# Mutating a nanobody against a bacterial FHA domain-containing protein

Target, the FHA domain-containing protein: MRGRLIVQATQAVLPLPVGRSEVFIGREDPVSNVFPDIDLTDHGGDEGGVSRRHARIFVQGGQLYLEDLNSTNFTYVNQQKLTPGQPHPLSNGDEIRFGRVKLTFSM

Starting nanobody: QVQLVESGGGLVQPGGRLRLSCAASGFTFPIRNVQWYRQSPGTERELVAAIDLRYGVTDYGDSVKGRFTISRDNAKTTVYLEMNSLKPEDTATYYCSATVRMKLYWGRGTQVTVSS

A model of the two together, with the target as the first chain:
């Protein structure tokens, strides 16, 4: 996969790994041995209510999808709340919110 | 005192090479996300390259992809930008930035000028 998430509050750039078909998004928890591929811990994840396993991005048929993994505080794309477990296509410029953490997807 | 310091800028001919460095000091927490931006007078700041220092995942702006390489030292305190096949369009002030604990830090910038 390719592209990036940009944290709106700080403009930090979180690259998506080239060649991966799936990445997990959340906040880390070393006690439970949870280390997300896209780690929002330093980007407001605790204060913003990001779950340890909040969401995933994956490739299917050359298209990127975002899926909420039954997070406590939900996932939104362009202000639309995602149904847990139901993939939502990602497009360049999409605004994503994990709990209260706001990002922009771009490729 | 926390700071990011860019170095390695200068004047170079088209087709030339430069290596920029971004040295981080004074931070009490690990730096995770580092970006290089550039800006020419009268333009908006443009993302050049980004790296996640924990996993080594990299990203590049379309205009530099294949010509520029972002990397890090083993201590994860210095980030490099190797710039190859430089063009006059690459002329800009280059800034590094990093996010640590929700705060965004910027370097002062280093000038790169590509001219005959």
């Amino acid at each position: 996969m390719r592209g990036r998430l940009i944290v709106q509050a700080t403009q930090a750039v979180l690259p998506l790994p080239v060649g991966r078909s799936e990445v997990f998004i959340g906040r880390e928890d070393p006690v439970s041995n949870v280390f997300p591929d896209i780690d929002l811990t330093d980007h407001g994840g605790d204060e913003g209510g990001v779950s340890r396993r909040h969401a995933r991005i994956f490739v299917q048929g050359g298209q990127l999808y975002l899926e909420d993994l039954n997070s406590t505080n939900f996932t939104y794309v362009n202000q639309q709340k995602l149904t847990p477990g139901q993939p939502h296509p990602l497009s360049n410029g999409d605004e994503i919110r994990f709990g209260r953490v706001k990002l922009t997807f771009s490729m | 005192q926390v700071q990011l310091v860019e170095s390695g800028g200068g004047l170079v001919q088209p087709g030339g090479r430069l290596r920029l460095s971004c040295a981080a000091s004074g931070f009490t927490f690990p730096i995770r996300n580092v970006q290089w931006y550039r800006q020419s007078p009268g333009t908006e700041r443009e993302l050049v390259a980004a790296i996640d220092l924990r996993y080594g995942v990299t990203d590049y702006g379309d205009s530099v992809k294949g010509r520029f390489t972002i990397s890090r030292d083993n201590a994860k305190t210095t980030v490099y930008l190797e710039m190859n096949s430089l063009k006059p369009e690459d002329t800009a002030t280059y800034y590094c930035s990093a996010t640590v604990r929700m705060k965004l830090y910027w370097g002062r910038g280093t000038q790169v000028t590509v001219s005959s």

Every structure and binding outcome here is a computed prediction, not a measurement.

## Trial 1: N33→S

Q: Binder N33, in CDR1, hydrogen-bonds to the target's V13 backbone and H43 and rests against its L14. How does N33→S fare against the incumbent, the best design so far?

A: It is predicted to fare worse, so N33 stays. Serine keeps the V13 bond but seems too short to reach L14 and H43.

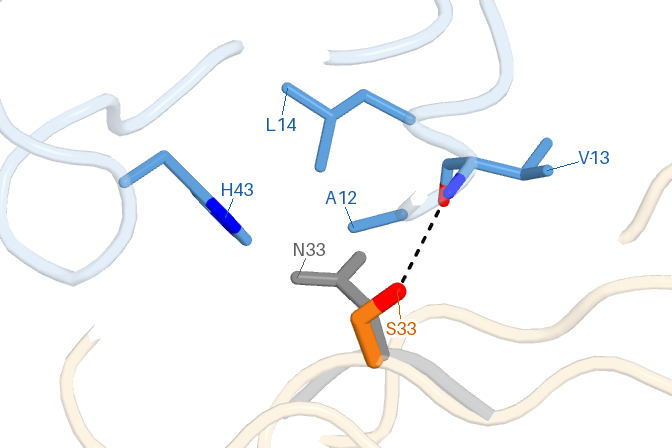
N33→S, with the old side chain gray, the new one orange, and target A12, V13, L14 and H43 blue. Only one of the repeated predictions is pictured each time, with dashes for its possible hydrogen bonds; the description keeps to bonds found in a majority of the models.

## Trial 2: D59→Q

Q: Binder D59, in CDR2, salt-bridges target R4 and touches P15. Would you expect D59→Q to loosen the hold?

A: Yes, the modelled hold loosens greatly. Glutamine touches both and bonds to the target's G3 backbone, but that apparently cannot replace the charge pair.

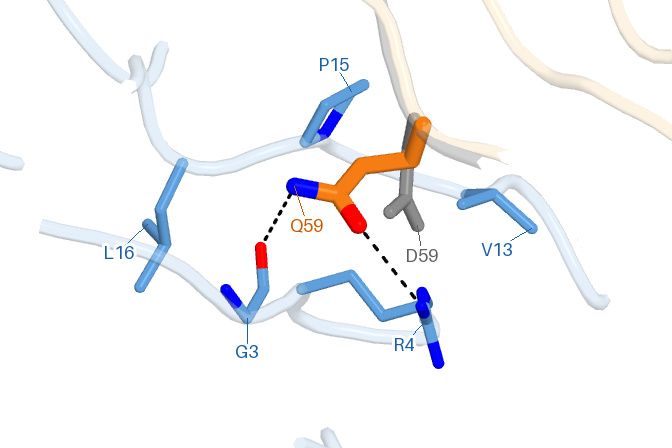
D59→Q beside target G3, R4 and P15.

## Trial 3: D52→Y

Q: Binder D52, in CDR2, only grazes target P15. What's the likely effect of D52→Y?

A: A large predicted loss in binding. Tyrosine meets target D39, while binder R54 loses its salt bridge there and binder Y55 its bond to target P36. The ring may crowd its neighbours.

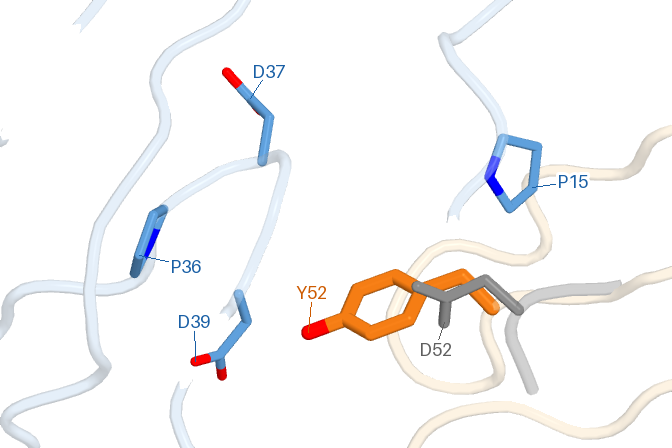
D52→Y near target P15, P36, D37 and D39.

## Trial 4: R54→N/Y55→F/T99→S

Q: In CDR2, R54 salt-bridges target E28 and D39, and Y55 bonds to the target's P36 backbone and touches D37. CDR3's T99 contacts target T10, A12 and H43. Will R54→N/Y55→F/T99→S bind worse?

A: Yes, far worse in the prediction. N54 has no stable partner, F55 keeps only D37, and S99 merely brushes the target. Any of these losses could contribute.

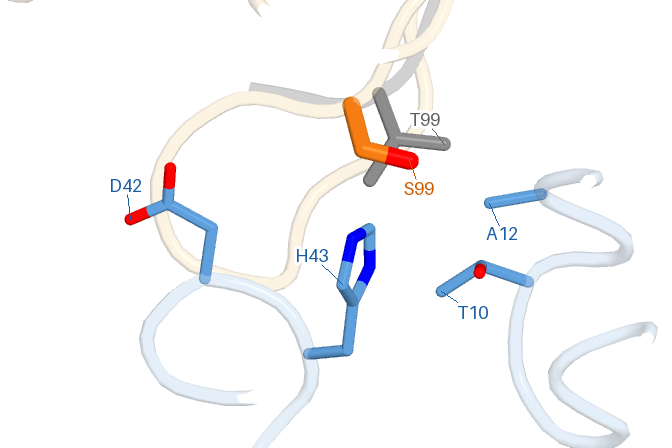
T99→S near target T10, A12 and H43.

## Trial 5: N33→D

Q: Binder N33 still bonds to target V13 and H43. Does N33→D make a better or a worse binder?

A: A much worse predicted binder, with no reliable placement on the target. Aspartate has asparagine's shape but is charged and cannot donate a side-chain hydrogen bond, which may matter beside the target's backbone.

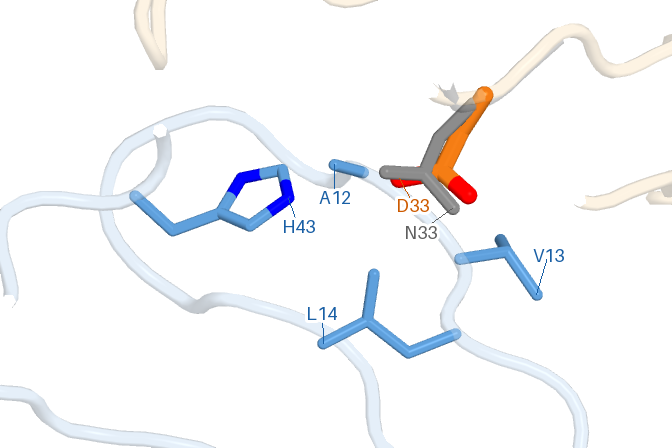
N33→D laid onto the earlier pose, near target V13, L14 and H43.

## Trial 6: N33→E

Q: N33→E puts a longer acid in place of the same amide, beside target V13, L14 and H43. Where does it land relative to the incumbent?

A: Far below it in predicted binding, and its docking is uncertain. This site plausibly tolerates negative charge poorly.

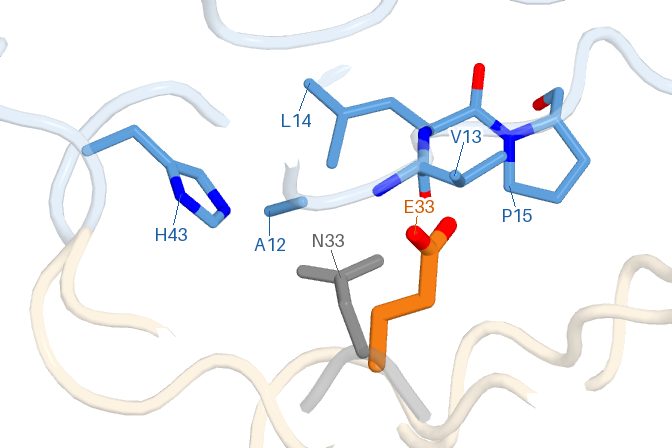
N33→E laid onto the earlier pose, near target V13, L14 and H43.

## Trial 7: R32→P/V57→Y/T58→I

Q: CDR1's R32 salt-bridges target D39. In CDR2, V57 lies against target P15 and P17, and T58 skims P15. How does R32→P/V57→Y/T58→I fare?

A: It is predicted to fare worse. Y57 adds target D37 and I58 grazes target V18, while P32 trades the salt bridge for contact with target D42. Binder N33 and Y37 lose their contacts with target L14 and Q11 respectively, so the losses may outweigh the added packing.

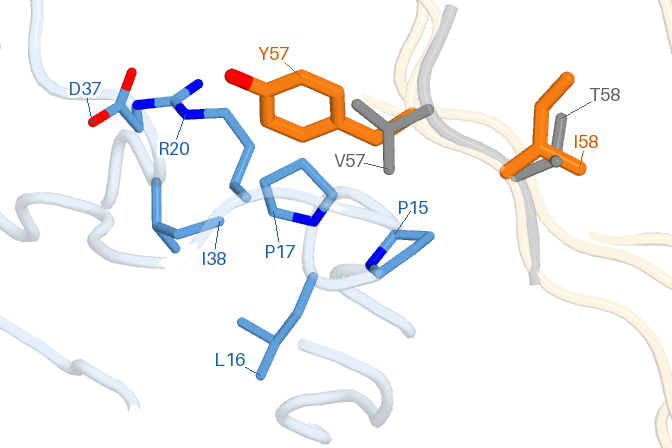
V57→Y/T58→I near target P15, P17 and D37.

## Trial 8: R32→Y/R54→S/D59→N

Q: Binder R32, R54 and D59 supply the salt bridges to target E28, D39 and R4. Would R32→Y/R54→S/D59→N loosen the hold?

A: Yes, the computed hold loosens sharply, and no trustworthy arrangement emerges. Removing these complementary charges together is the probable cause.

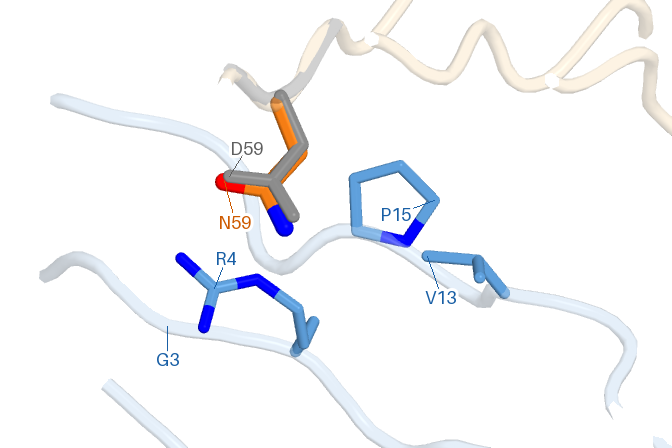
D59→N laid onto the earlier pose, near target R4 and P15.

## Trial 9: R32→H/A50→M/T99→Y

Q: Binder R32 pairs with target D39, CDR2's A50 touches target V13, and T99 sits against target T10, A12 and H43. What's the likely effect of R32→H/A50→M/T99→Y?

A: A large predicted loss, with the complex too uncertain to read contacts from. Methionine and tyrosine may overfill snug sites, though no mutation is tested alone.

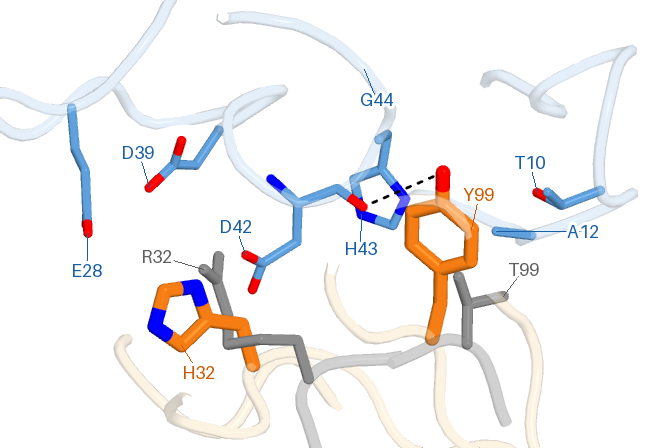
T99→Y/R32→H near target T10, A12, D39 and H43.

## Trial 10: N33→T

Q: N33→T replaces the binder's amide partner for target V13 and H43 with a branched alcohol. Is that a better or a worse binder?

A: A worse one, by prediction. Threonine only skims target A12, V13, L14 and H43, suggesting that polarity needs asparagine's reach and geometry here.

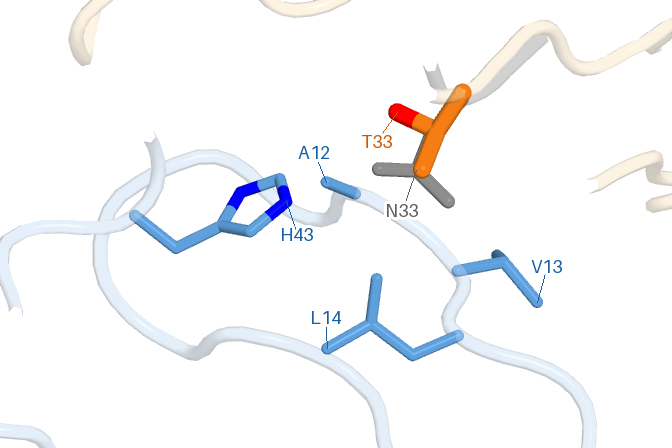
N33→T beside target A12, V13, L14 and H43.

## Trial 11: L104→D

Q: Binder L104, in CDR3, leans on target T10. Where does L104→D land relative to the incumbent?

A: Above it in predicted binding, making this the new incumbent. Aspartate still touches T10, and binder R101 gains a backbone hydrogen bond to target D42. CDR3 may settle differently, but the local contact does not explain the gain.

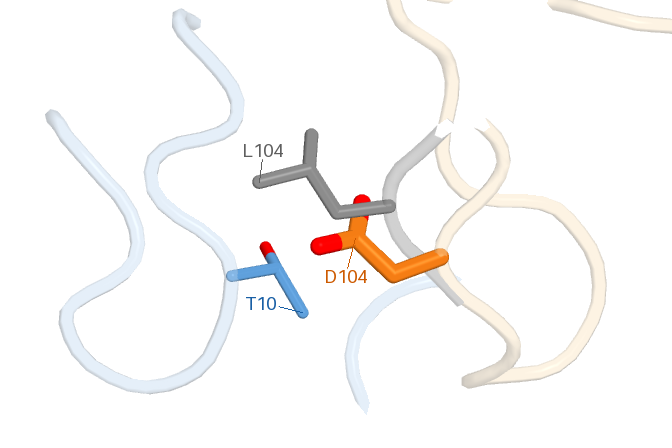
L104→D beside target T10.

## Trial 12: V100→R/R101→H/M102→H

Q: In CDR3, V100 grazes target D42, the R101 and M102 backbones bond to it, and M102 touches target G44. How does V100→R/R101→H/M102→H fare?

A: It fares worse in the model. H102 keeps the D42 bond and engages target H43, G44 and E47, but R100 finds no lasting partner and H101 loses the backbone bond. Those changes may outweigh the new contacts.

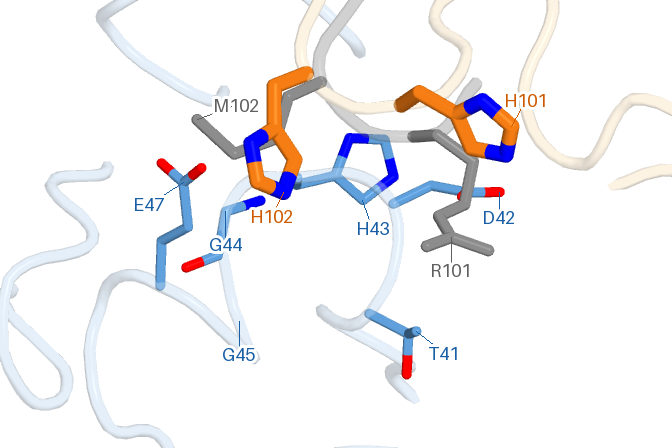
M102→H/R101→H near target D42, H43, G44 and E47.

## Trial 13: R54→N

Q: Binder R54 pairs with target E28 and D39. Would R54→N alone loosen the hold?

A: Yes, the predicted hold loosens greatly. Asparagine makes no consistent contact, and binder R32 also loses a salt bridge to target E28. This acidic patch seems to favor a long, positive side chain.

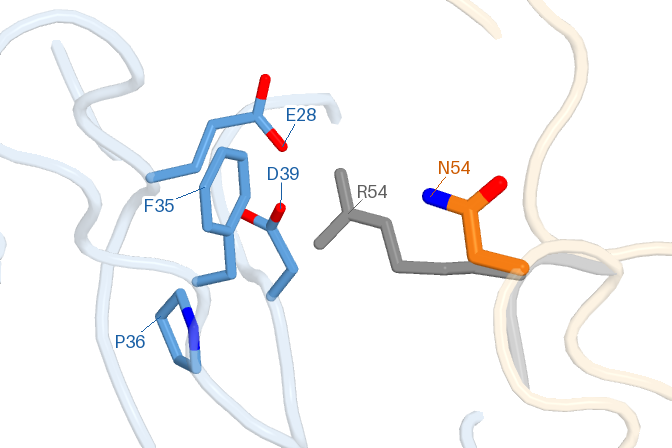
R54→N near target E28 and D39.

## Trial 14: Q35→G

Q: Binder Q35, in CDR1, lies against target A12 and V13 and bonds to the V13 backbone. What's the likely effect of Q35→G?

A: A large loss in predicted binding. Glycine keeps no stable contact, presumably leaving a gap along the target's strand.

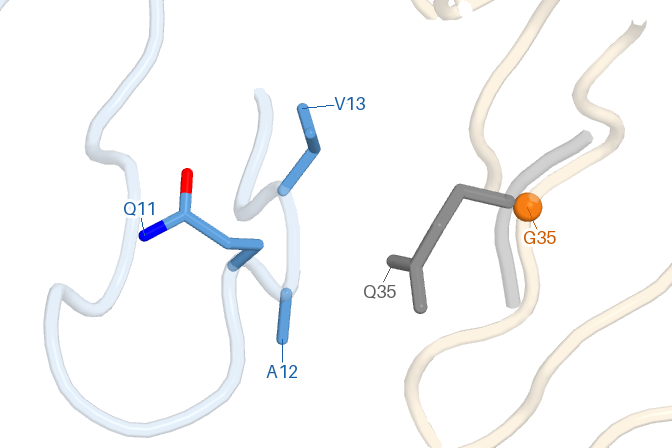
Q35→G beside target Q11, A12 and V13.

## Trial 15: R54→A/Y55→F/D59→F

Q: Binder R54 pairs with target E28 and D39, Y55 bonds to target P36, and D59 pairs with target R4. Will R54→A/Y55→F/D59→F bind worse?

A: Yes, it is predicted to bind far worse, without a dependable docking position. The likely reason is that nonpolar side chains cannot make those polar links.

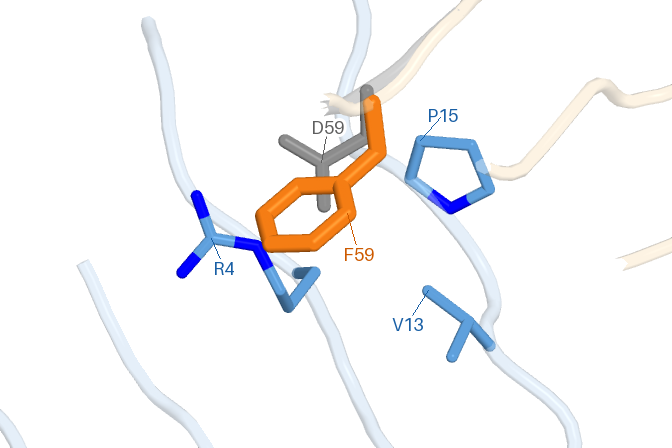
D59→F laid onto the earlier pose, near target R4, V13 and P15.

## Trial 16: D52→L

Q: Binder D52 now brushes target P15 and D37. Does D52→L make a better or a worse binder?

A: A better predicted binder, which becomes the incumbent. Leucine nestles against target L14 and P15, and binder R32 gains a salt bridge to target D42, although the binder's N33 and R54 lose their links to target H43 and E28 respectively. Leucine probably suits this nonpolar spot without tyrosine's bulk, while removing a negative charge near target D37.

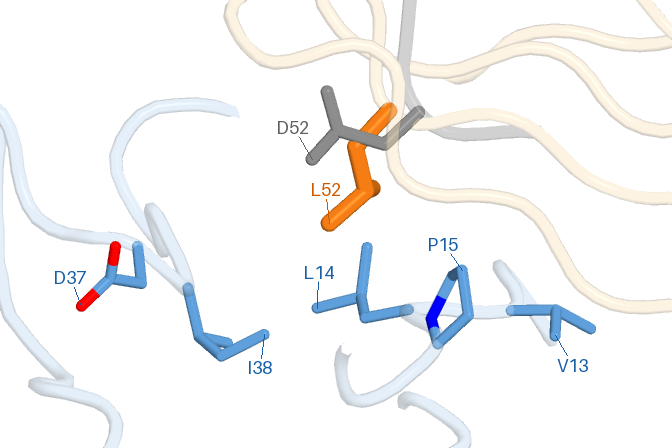
D52→L beside target L14, P15 and D37.

## Trial 17: M102→L

Q: Binder M102 bonds backbone to backbone with target D42 and rests on target H43 and G44. Where does M102→L land?

A: On par in predicted binding, so M102 stays. Leucine makes the same contacts, and the backbone bond presumably depends little on this swap.

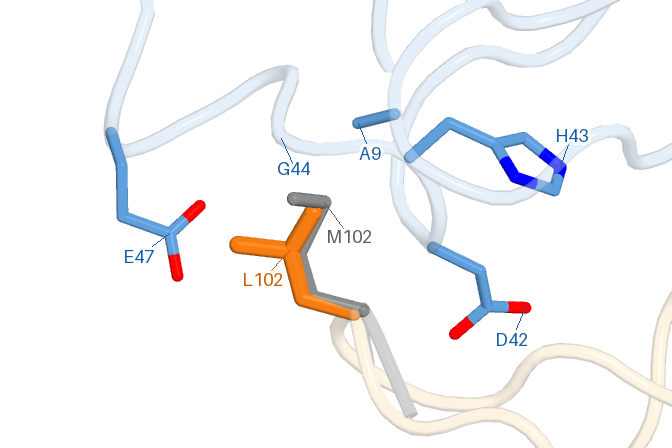
M102→L near target D42, H43 and G44.

## Trial 18: R32→K/Y55→I/D104→V

Q: Binder R32 now salt-bridges target E28, D39 and D42. Binder Y55 bonds to the target's F35 backbone and touches D37, and D104 contacts target T10. How does R32→K/Y55→I/D104→V fare?

A: It is predicted to fare better, and all three mutations are kept. K32 retains the E28 and D42 bridges, I55 still touches D37, and V104 still touches T10. Binder R54 gains bonds to the backbone of target F35 and P36, and binder N33 to that of target V13. The smaller I55 may make room for R54, but no single mutation can be credited.

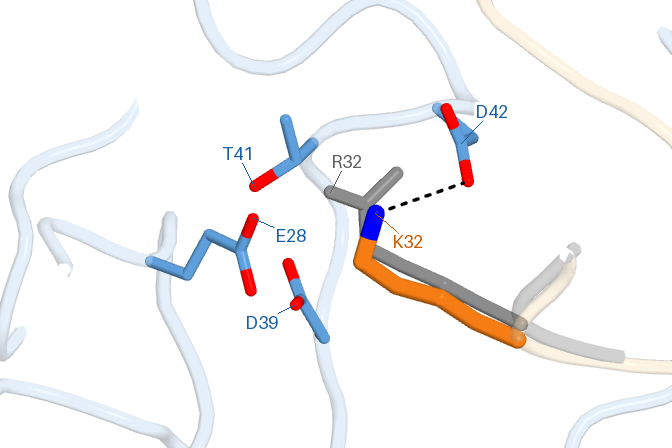
R32→K near target E28, D39 and D42.

## The final design

The best design carries R32→K/D52→L/Y55→I/L104→V and is predicted to bind far better than the start.

Final nanobody: QVQLVESGGGLVQPGGRLRLSCAASGFTFPIKNVQWYRQSPGTERELVAAILLRIGVTDYGDSVKGRFTISRDNAKTTVYLEMNSLKPEDTATYYCSATVRMKVYWGRGTQVTVSS

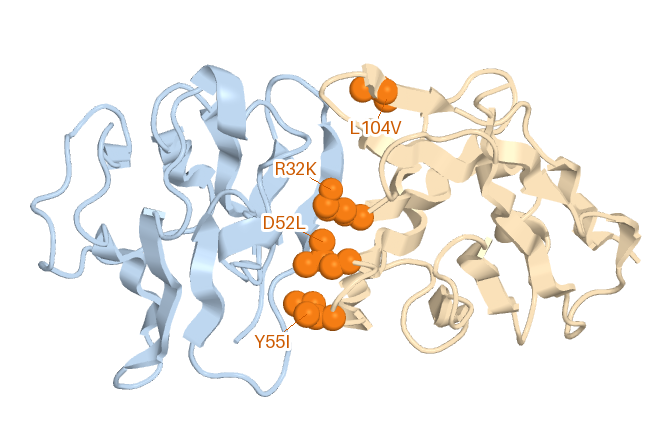
The final complex, with the target pale blue, the binder pale orange, and side chains that differ from the start as orange spheres.

## What this target wants

Along the target's A12–P15 strand, the predictions favor neutral amides at binder positions 33 and 35, bonding to the V13 backbone, and leucine at 52, against L14 and P15. They also favor complementary charges: binder D59 opposite target R4, and binder K32 and R54 near the target's acidic loops, although R54 ends up bonding to backbone.

In CDR3, the favored design keeps backbone bonds from positions 101 and 102 to target D42. Methionine and leucine serve comparably at 102, while the preference at 104 remains unclear.

The predictions argue against acids or shorter side chains at binder position 33, glycine at 35, tyrosine at 52, and neutral replacements for R54 or D59.